The surface we are concerned with belongs to the protein with UniProt accession Q9FT69. It is a patch made mostly of helices and the loops beside them, mixing oily, polar and charged side chains, and the binder modelled against it was a nanobody.

Here is the target sequence: LSTWVAHKDCLVLAATGSGKSLCFQIPALLTGKVVVVISPLISLMHDQCLKLSRHKVSACFLGSGQLDNCIEEKAMQGMYQIIYVCPETVVRLIKPLQKLAKTHGIALFAIDEAHCVSKWGHDFRPHYRKLSVLRENFCASNLEFLEYDVPIMALTATATVNVQEDILESLHLSKET

And here is the starting nanobody: QLQLVETGGGLVKPGGSLRLSCVVSGFTFSSYKMAWVRQAPGKELEWVSNIMPSGGRIDYRDSVKGRFTISTDNAKNTLYLQMSSLKPEDTAVYYCARYSKDMTKTLFDYWGQGTQVTVSS

Here is the predicted structure of the unmutated complex.
């Protein structure tokens, strides 16, 4: 979708295997800015990083399963184009990510498997409810160096209308209903 | 020379067990996080589990948790994957892999040749 070009939030509803991950990968390649991807499973983060390394895209994952603290430091210095993080880790890293946004730029936050925010979905994960902090901490009103809010892209393959509404409400997305 | 050599694959019936071994040489085994990664026919590479041999965190893919156990014998520079309650969907080539300390170019910097695990009735 072209919504991120207009600096706006979006909800992406696309079947698994339809190229959903390209929606956040292409902005990183086109802008040269960092894309931060929130993912619920370490297996998904490993698989994605493994795929990207085959295509020579610098990517890392942070949080559960990452044993080397040097990787986190390098990520916050802008050494990786795409940073995968689990929900609890991104909440811990808000301040370093604000610095990264100032020094290197963050093109967007991608919330993969966004249905995990909803108790009405099939895969509820409580830490996803805390991701509204991204809007609160990466808006132009709170960060002087930002011309626009950092866009939030929520992605899921399965979402009923109720789940979609819960995603938009819980994540404080600016998208009009 | 740096080597990772997997053994222990084979043909097993559903519900059966196998133990994979990976003998490493050419680097300080206790200094590197290690993983098992698998590839089913026609599928993408799939991370299975990881361990820090120095006595750190162990993680598993959800689909194998409770059935697979990763471990090390640091005296023998050997990484293990104990697989039980095997299912047909576990059929794959299983690789031993070493994490890169700097993931700017690749997640795993060294791989074994792989060992075939086939789960079939």
């Amino acid at each position: 979708l072209s919504t991120w070009v207009a600096h706006k939030d979006c909800l992406v509803l696309a079947a698994t295997g339809s190229g959903k991950s390209l929606c956040f990968q292409i902005p990183a390649l086109l802008t040269g800015k960092v894309v931060v991807v929130i993912s619920p499973l370490i297996s998904l983060m490993h698989d994605q990083c493994l795929k990207l390394s085959r295509h020579k895209v610098s990517a890392c994952f942070l949080g559960s399963g990452q044993l080397d603290n040097c990787i986190e430091e390098k990520a916050m210095q802008g050494m990786y184009q795409i940073i995968y993080v689990c929900p609890e880790t991104v909440v811990r890293l808000i301040k370093p990510l604000q610095k990264l946004a100032k020094t290197h730029g963050i093109a967007l936050f991608a919330i993969d498997e966004a249905h995990c925010v909803s108790k009405w979905g099939h895969d509820f994960r409580p830490h996803y409810r805390k991701l509204s902090v991204l809007r609160e901490n990466f808006c132009a009103s709170n960060l002087e160096f930002l011309e626009y809010d950092v866009p939030i892209m929520a992605l899921t393959a399965t979402a009923t209308v109720n789940v979609q509404e819960d995603i938009l409400e819980s994540l404080h997305l600016s998208k009009e209903t | 020379q740096l080597q990772l050599v997997e053994t222990g694959g084979g043909l097993v019936k559903p519900g059966g067990s196998l133990r994979l071994s990976c003998v490493v040489s050419g680097f300080t085994f206790s200094s590197y996080k290690m993983a098992w990664v698998r590839q089913a026919p026609g599928k993408e590479l799939e991370w299975v589990s990881n361990i820090m041999p120095s006595g750190g965190r162990i993680d598993y893919r959800d689909s194998v948790k409770g059935r697979f156990t990763i471990s090390t014998d640091n005296a023998k520079n050997t990484l293990y994957l104990q697989m039980s309650s095997l299912k047909p969907e576990d059929t794959a080539v299983y690789y031993c892999a070493r994490y890169s300390k700097d993931m700017t170019k690749t997640l795993f910097d060294y791989w074994g040749q792989g060992t075939q695990v086939t789960v079939s009735s």

Every structure and every effect on binding that I describe was computed, and none was measured. Residues are numbered straight along each chain, with no antibody numbering scheme. In each round, a script made a swap or two in the best design so far, which I will call the incumbent.

Round one was D59M+L107H, in the binder's CDR2 and CDR3 loops respectively. The starting design could not be placed reliably on the target, so I cannot tell you what either old residue touched. In comparison to the incumbent, the binder carrying this pair showed a loss of predicted affinity. Its placement was just as uncertain, leaving no contacts to explain the result, and we cannot divide the blame between the swaps. Both were dropped.

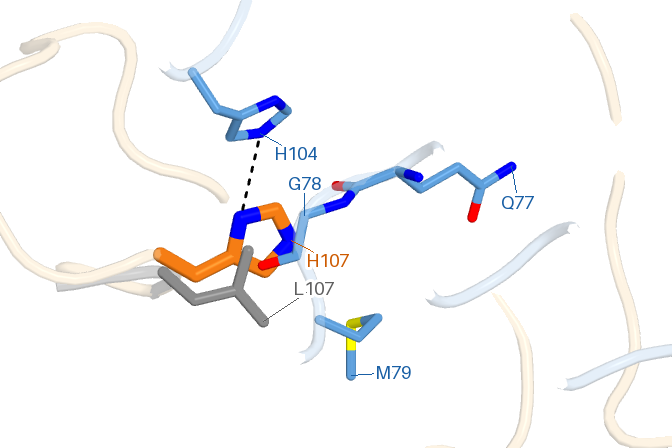
The L107H swap near target Q77, G78, M79 and H104, with the old binder laid onto the new pose, the old side chain in gray, the new one in orange and target residues in blue. Only one of the repeated predictions is pictured each time, with dashes for its possible hydrogen bonds; the description keeps to bonds found in a majority of the models.

Round two tried R57I+K105L, trading a positive charge in CDR2 and another in CDR3 for oily side chains, again with the old contacts unknown. The predicted consequence for complex formation was next to nothing. There was still no trustworthy pose, so this said little about what either position might do in a formed interface. The starting design stayed.

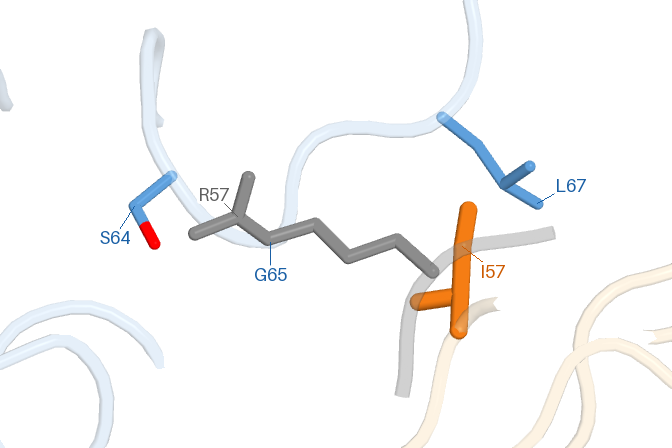
The R57I swap, with target S64, G65 and L67.

Round three was D59N+M103T, turning an acid in CDR2 into its neutral amide and a methionine in CDR3 into a small hydroxyl-bearing residue. Neither old residue had partners we could assign. In terms of predicted binding, this was a large improvement over the incumbent, and both swaps were carried forward.

Now the model settled on a pose. Binder N59 lay against target G65 and hydrogen-bonded to its backbone, while binder T103 hydrogen-bonded to target Y80. An amide can donate a hydrogen bond where a carboxylate cannot, and threonine offers a hydroxyl that methionine lacks. Either could have helped seat the binder, but they arrived together, so the credit belongs to the pair.

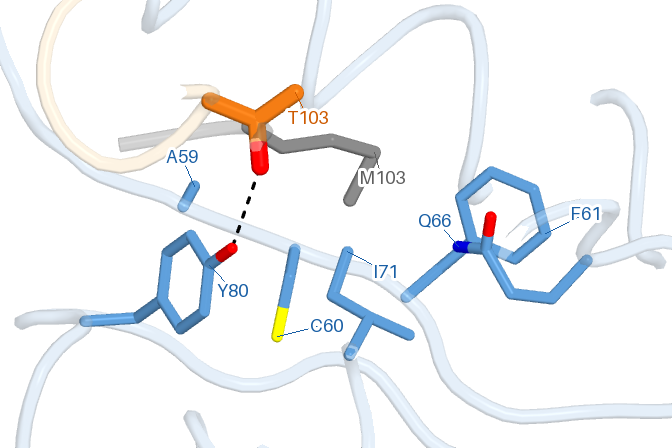
The M103T swap, with target A59, C60, F61, Q66, I71 and Y80.

Round four was Y99T, in CDR3, where the tyrosine had both rested on and hydrogen-bonded to H46 in a target helix. Compared with the incumbent, this binder showed a large loss of predicted affinity. It no longer had a dependable pose. Threonine kept a hydroxyl, but presumably lacked the reach and the broad ring needed to engage the histidine. The binder kept Y99.

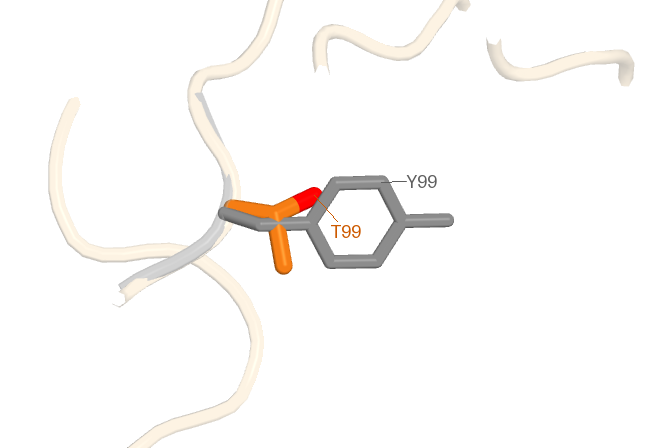
The Y99T swap, with the old binder laid onto the new pose and no target residue near enough to draw.

Round five was L107I, also in CDR3. The leucine had nestled against target C49 and L50, with its backbone hydrogen-bonded to target S53. For complex formation, the computed consequence was a loss, and the leucine stayed.

Isoleucine preserved the backbone bond and touched target H46, L50 and S53, but let go of C49. Elsewhere, binder V37 replaced binder L45 against target L50, and binder T103 gained packing against target I71 and Y80. Isoleucine branches right beside the backbone, and my reading is that this shape sat less comfortably on the helix.

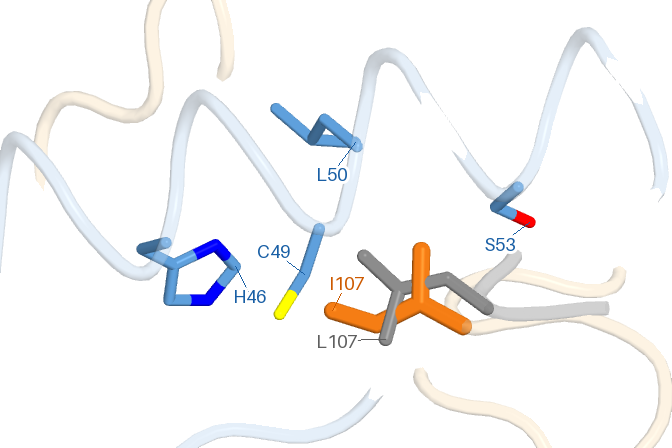
The L107I swap, with target H46, C49, L50 and S53.

Round six, L107M, replaced that same leucine, the one lying on target C49 and L50, with an unbranched chain. In terms of predicted binding, it was neither a clear gain nor a clear loss, and the incumbent remained.

Methionine held both those contacts and the backbone bond to target S53, and also reached target H46 and F61. Binder V37 met target L50, and binder R57 gained a hydrogen bond to the backbone of target S64. The extra contacts bought nothing evident. Leucine and methionine both reached target C49 and neither branches beside the backbone, which may be why they fared alike.

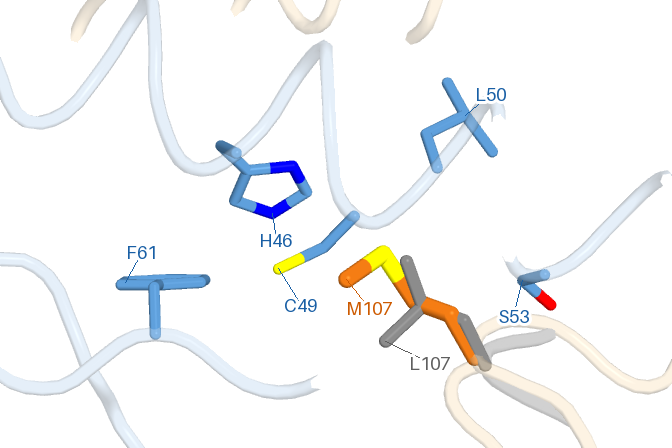
The L107M swap, with target H46, C49, L50, S53 and F61.

Round seven took us to CDR1 with K33R. The lysine had leaned on L67 and D68 in a target loop. In comparison to the incumbent, the binder carrying K33R showed a slight gain in predicted affinity, and it took over. Arginine retained both contacts and added a salt bridge to target D68. It may have suited this loop a little better, though so small a margin was weak evidence that the charge pairing mattered.

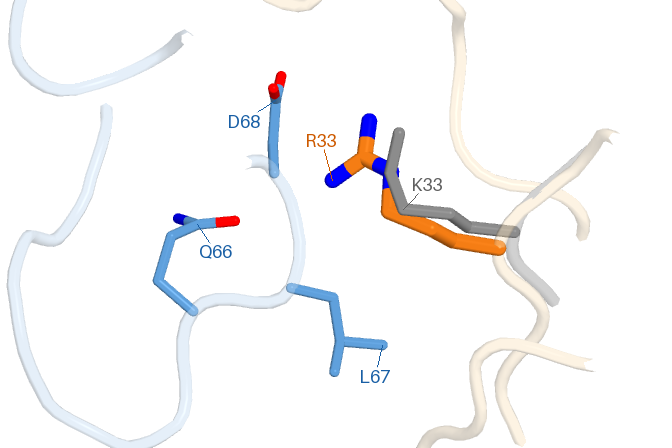
The K33R swap, with target Q66, L67 and D68.

Round eight was R57Y, in CDR2. This arginine had hydrogen-bonded to the backbone of target S64 and Q66 while lying along L67. The modelled consequence for complex formation was a loss, so the swap was set aside.

Tyrosine only grazed target L67 and made neither bond, and a new salt bridge from binder E44 to target R54 did not make up the difference. Arginine's long reach and hydrogen-bond donors probably suited the loop's backbone. Its removal had seemed harmless in round two, but in a double swap with no settled pose to lose.

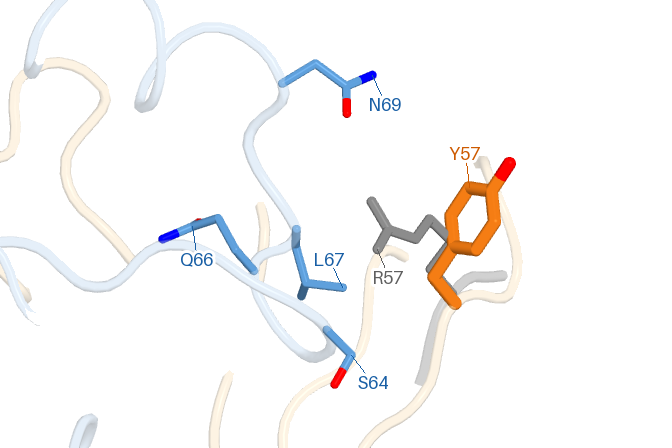
The R57Y swap, with target S64, Q66, L67 and N69.

Round nine, R33D, reversed the charge of the CDR1 residue that had touched target L67 and paired with target D68. In terms of predicted binding, this was a step backward, and the arginine stayed. Aspartate touched only target L67, and repulsion from the neighboring D68 is a plausible reason for the loss. Binder E46 also came near the like-charged target D47, while binder Y99 picked up a contact with target L67.

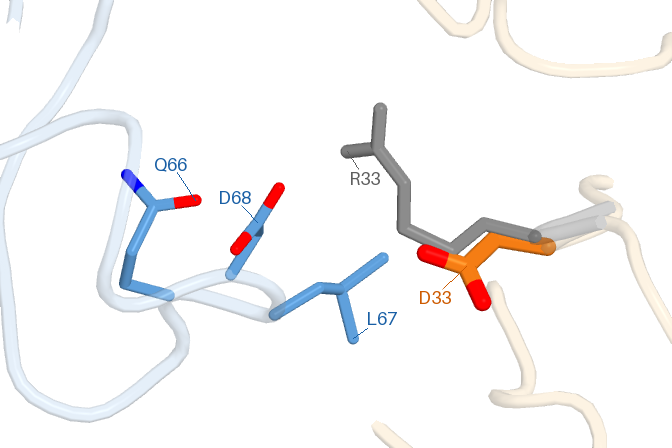
The R33D swap, with target Q66, L67 and D68.

Round ten was F108N, in CDR3, where the phenylalanine had pressed against target H46 and L50. Beside the incumbent, this binder showed a large loss of computed affinity and was discarded. The model could no longer place it with confidence. A small polar amide probably could not stand in for an aromatic ring covering that part of the helix.

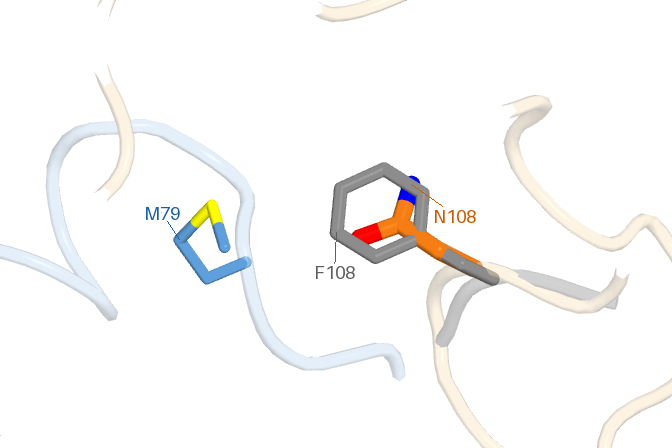
The F108N swap, with the old binder laid onto the new pose and target M79 drawn.

Round eleven was R33N, putting a short neutral amide in place of the arginine that lay on target L67 and bridged to target D68. The predicted consequence for complex formation was a slight gain, making this the new incumbent. Asparagine touched only target L67, so the salt bridge was evidently dispensable. Unlike the similarly sized aspartate, it brought no negative charge toward target D68, which may explain the difference between those two. The contacts do not explain its edge over arginine.

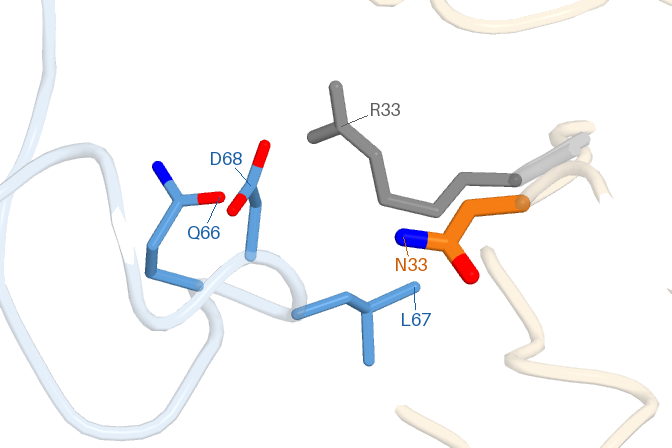
The R33N swap, with target Q66, L67 and D68.

Round twelve, T104V, exchanged a hydroxyl for a methyl on a CDR3 residue that had rested against target M79 and Y80. In terms of expected binding, it was about level with the incumbent, and it was not adopted. Valine touched the same two residues, suggesting that shape counted for more here than the hydroxyl did.

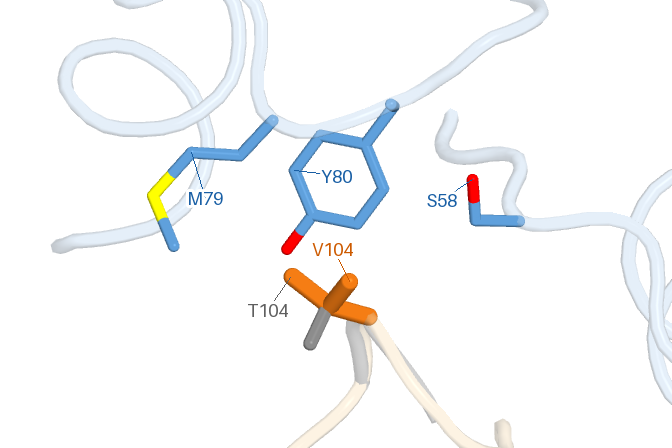
The T104V swap, with target S58, M79 and Y80.

Round thirteen was N33M, giving CDR1 a longer, oilier side chain where asparagine had met target L67. In comparison to the incumbent, the binder carrying it lost predicted affinity, so the asparagine remained. Methionine reached both L67 and D68 on the target. Perhaps it crowded that aspartate without offering the polar partner that lysine or arginine could.

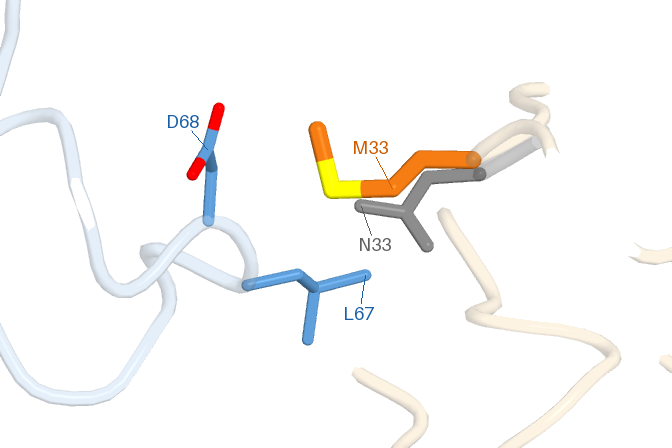
The N33M swap, with target L67 and D68.

Round fourteen was T103V, at the CDR3 threonine that had hydrogen-bonded to target Y80. Its computed consequence for complex formation was a loss, and the threonine was retained.

Valine sat against target K74, M79 and Y80 but could not make the hydrogen bond. Binder N59 also lost its hold on target G65, and binder T104 slipped off target M79. Meanwhile, binder E44 paired with target R54, and binder E46 approached the like-charged target D47. I infer that the hydroxyl, absent from both valine and the original methionine, helped keep the wider interface aligned.

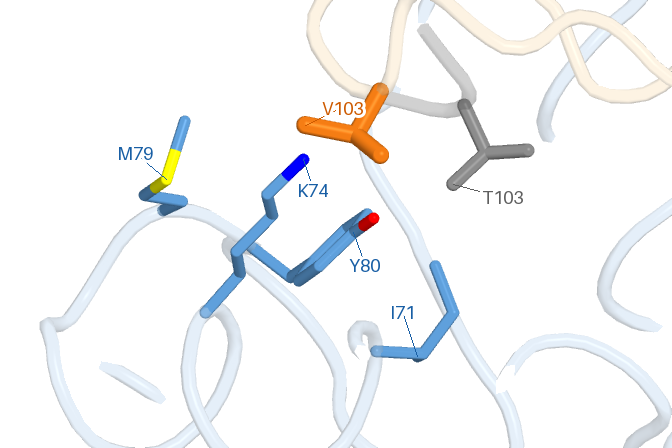
The T103V swap, with target I71, K74, M79 and Y80.

The best design overall was therefore the one from round eleven, carrying K33N+D59N+M103T. Its predicted binding was far better than that of the start, although the modelled interface was only moderately confident.

Here is its sequence: QLQLVETGGGLVKPGGSLRLSCVVSGFTFSSYNMAWVRQAPGKELEWVSNIMPSGGRINYRDSVKGRFTISTDNAKNTLYLQMSSLKPEDTAVYYCARYSKDTTKTLFDYWGQGTQVTVSS

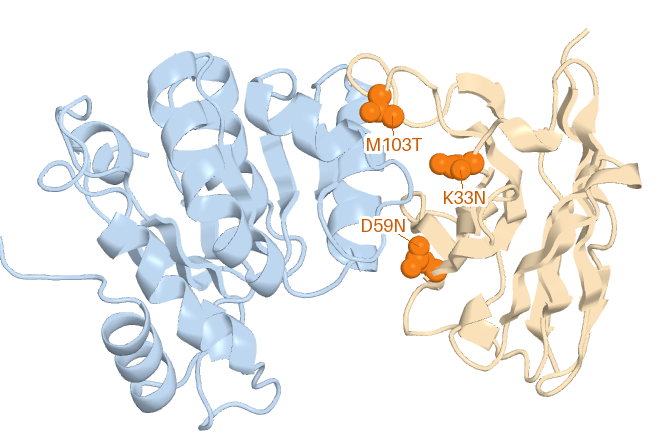
The whole final complex, with the target in pale blue, the binder in pale orange and the side chains that differ from the start as orange spheres.

So what did this target want from a binder? On the target helix bearing H46, C49 and L50, the predictions favored aromatic rings at binder positions 99 and 108, and leucine or methionine at 107. The binder's framework joined in, though no swap tested it: L45 and W111 lay on target L50, W47 covered target I42, S43 and H46, and R61 paired with target D47.

Around that center, the predictions favored well-placed polar groups. Binder R57 and N59 bonded to the backbone of the target loop at S64 and G65, and binder T103 offered its hydroxyl to target Y80. Beside target L67, asparagine was narrowly preferred to arginine at binder position 33, while binder position 104 accepted threonine or valine.

They argued against shrinking the binder's aromatics at 99 and 108, and against isoleucine at 107, tyrosine at 57, valine at 103, and aspartate or methionine at 33. Simply touching more of this surface was no guarantee of better predicted binding.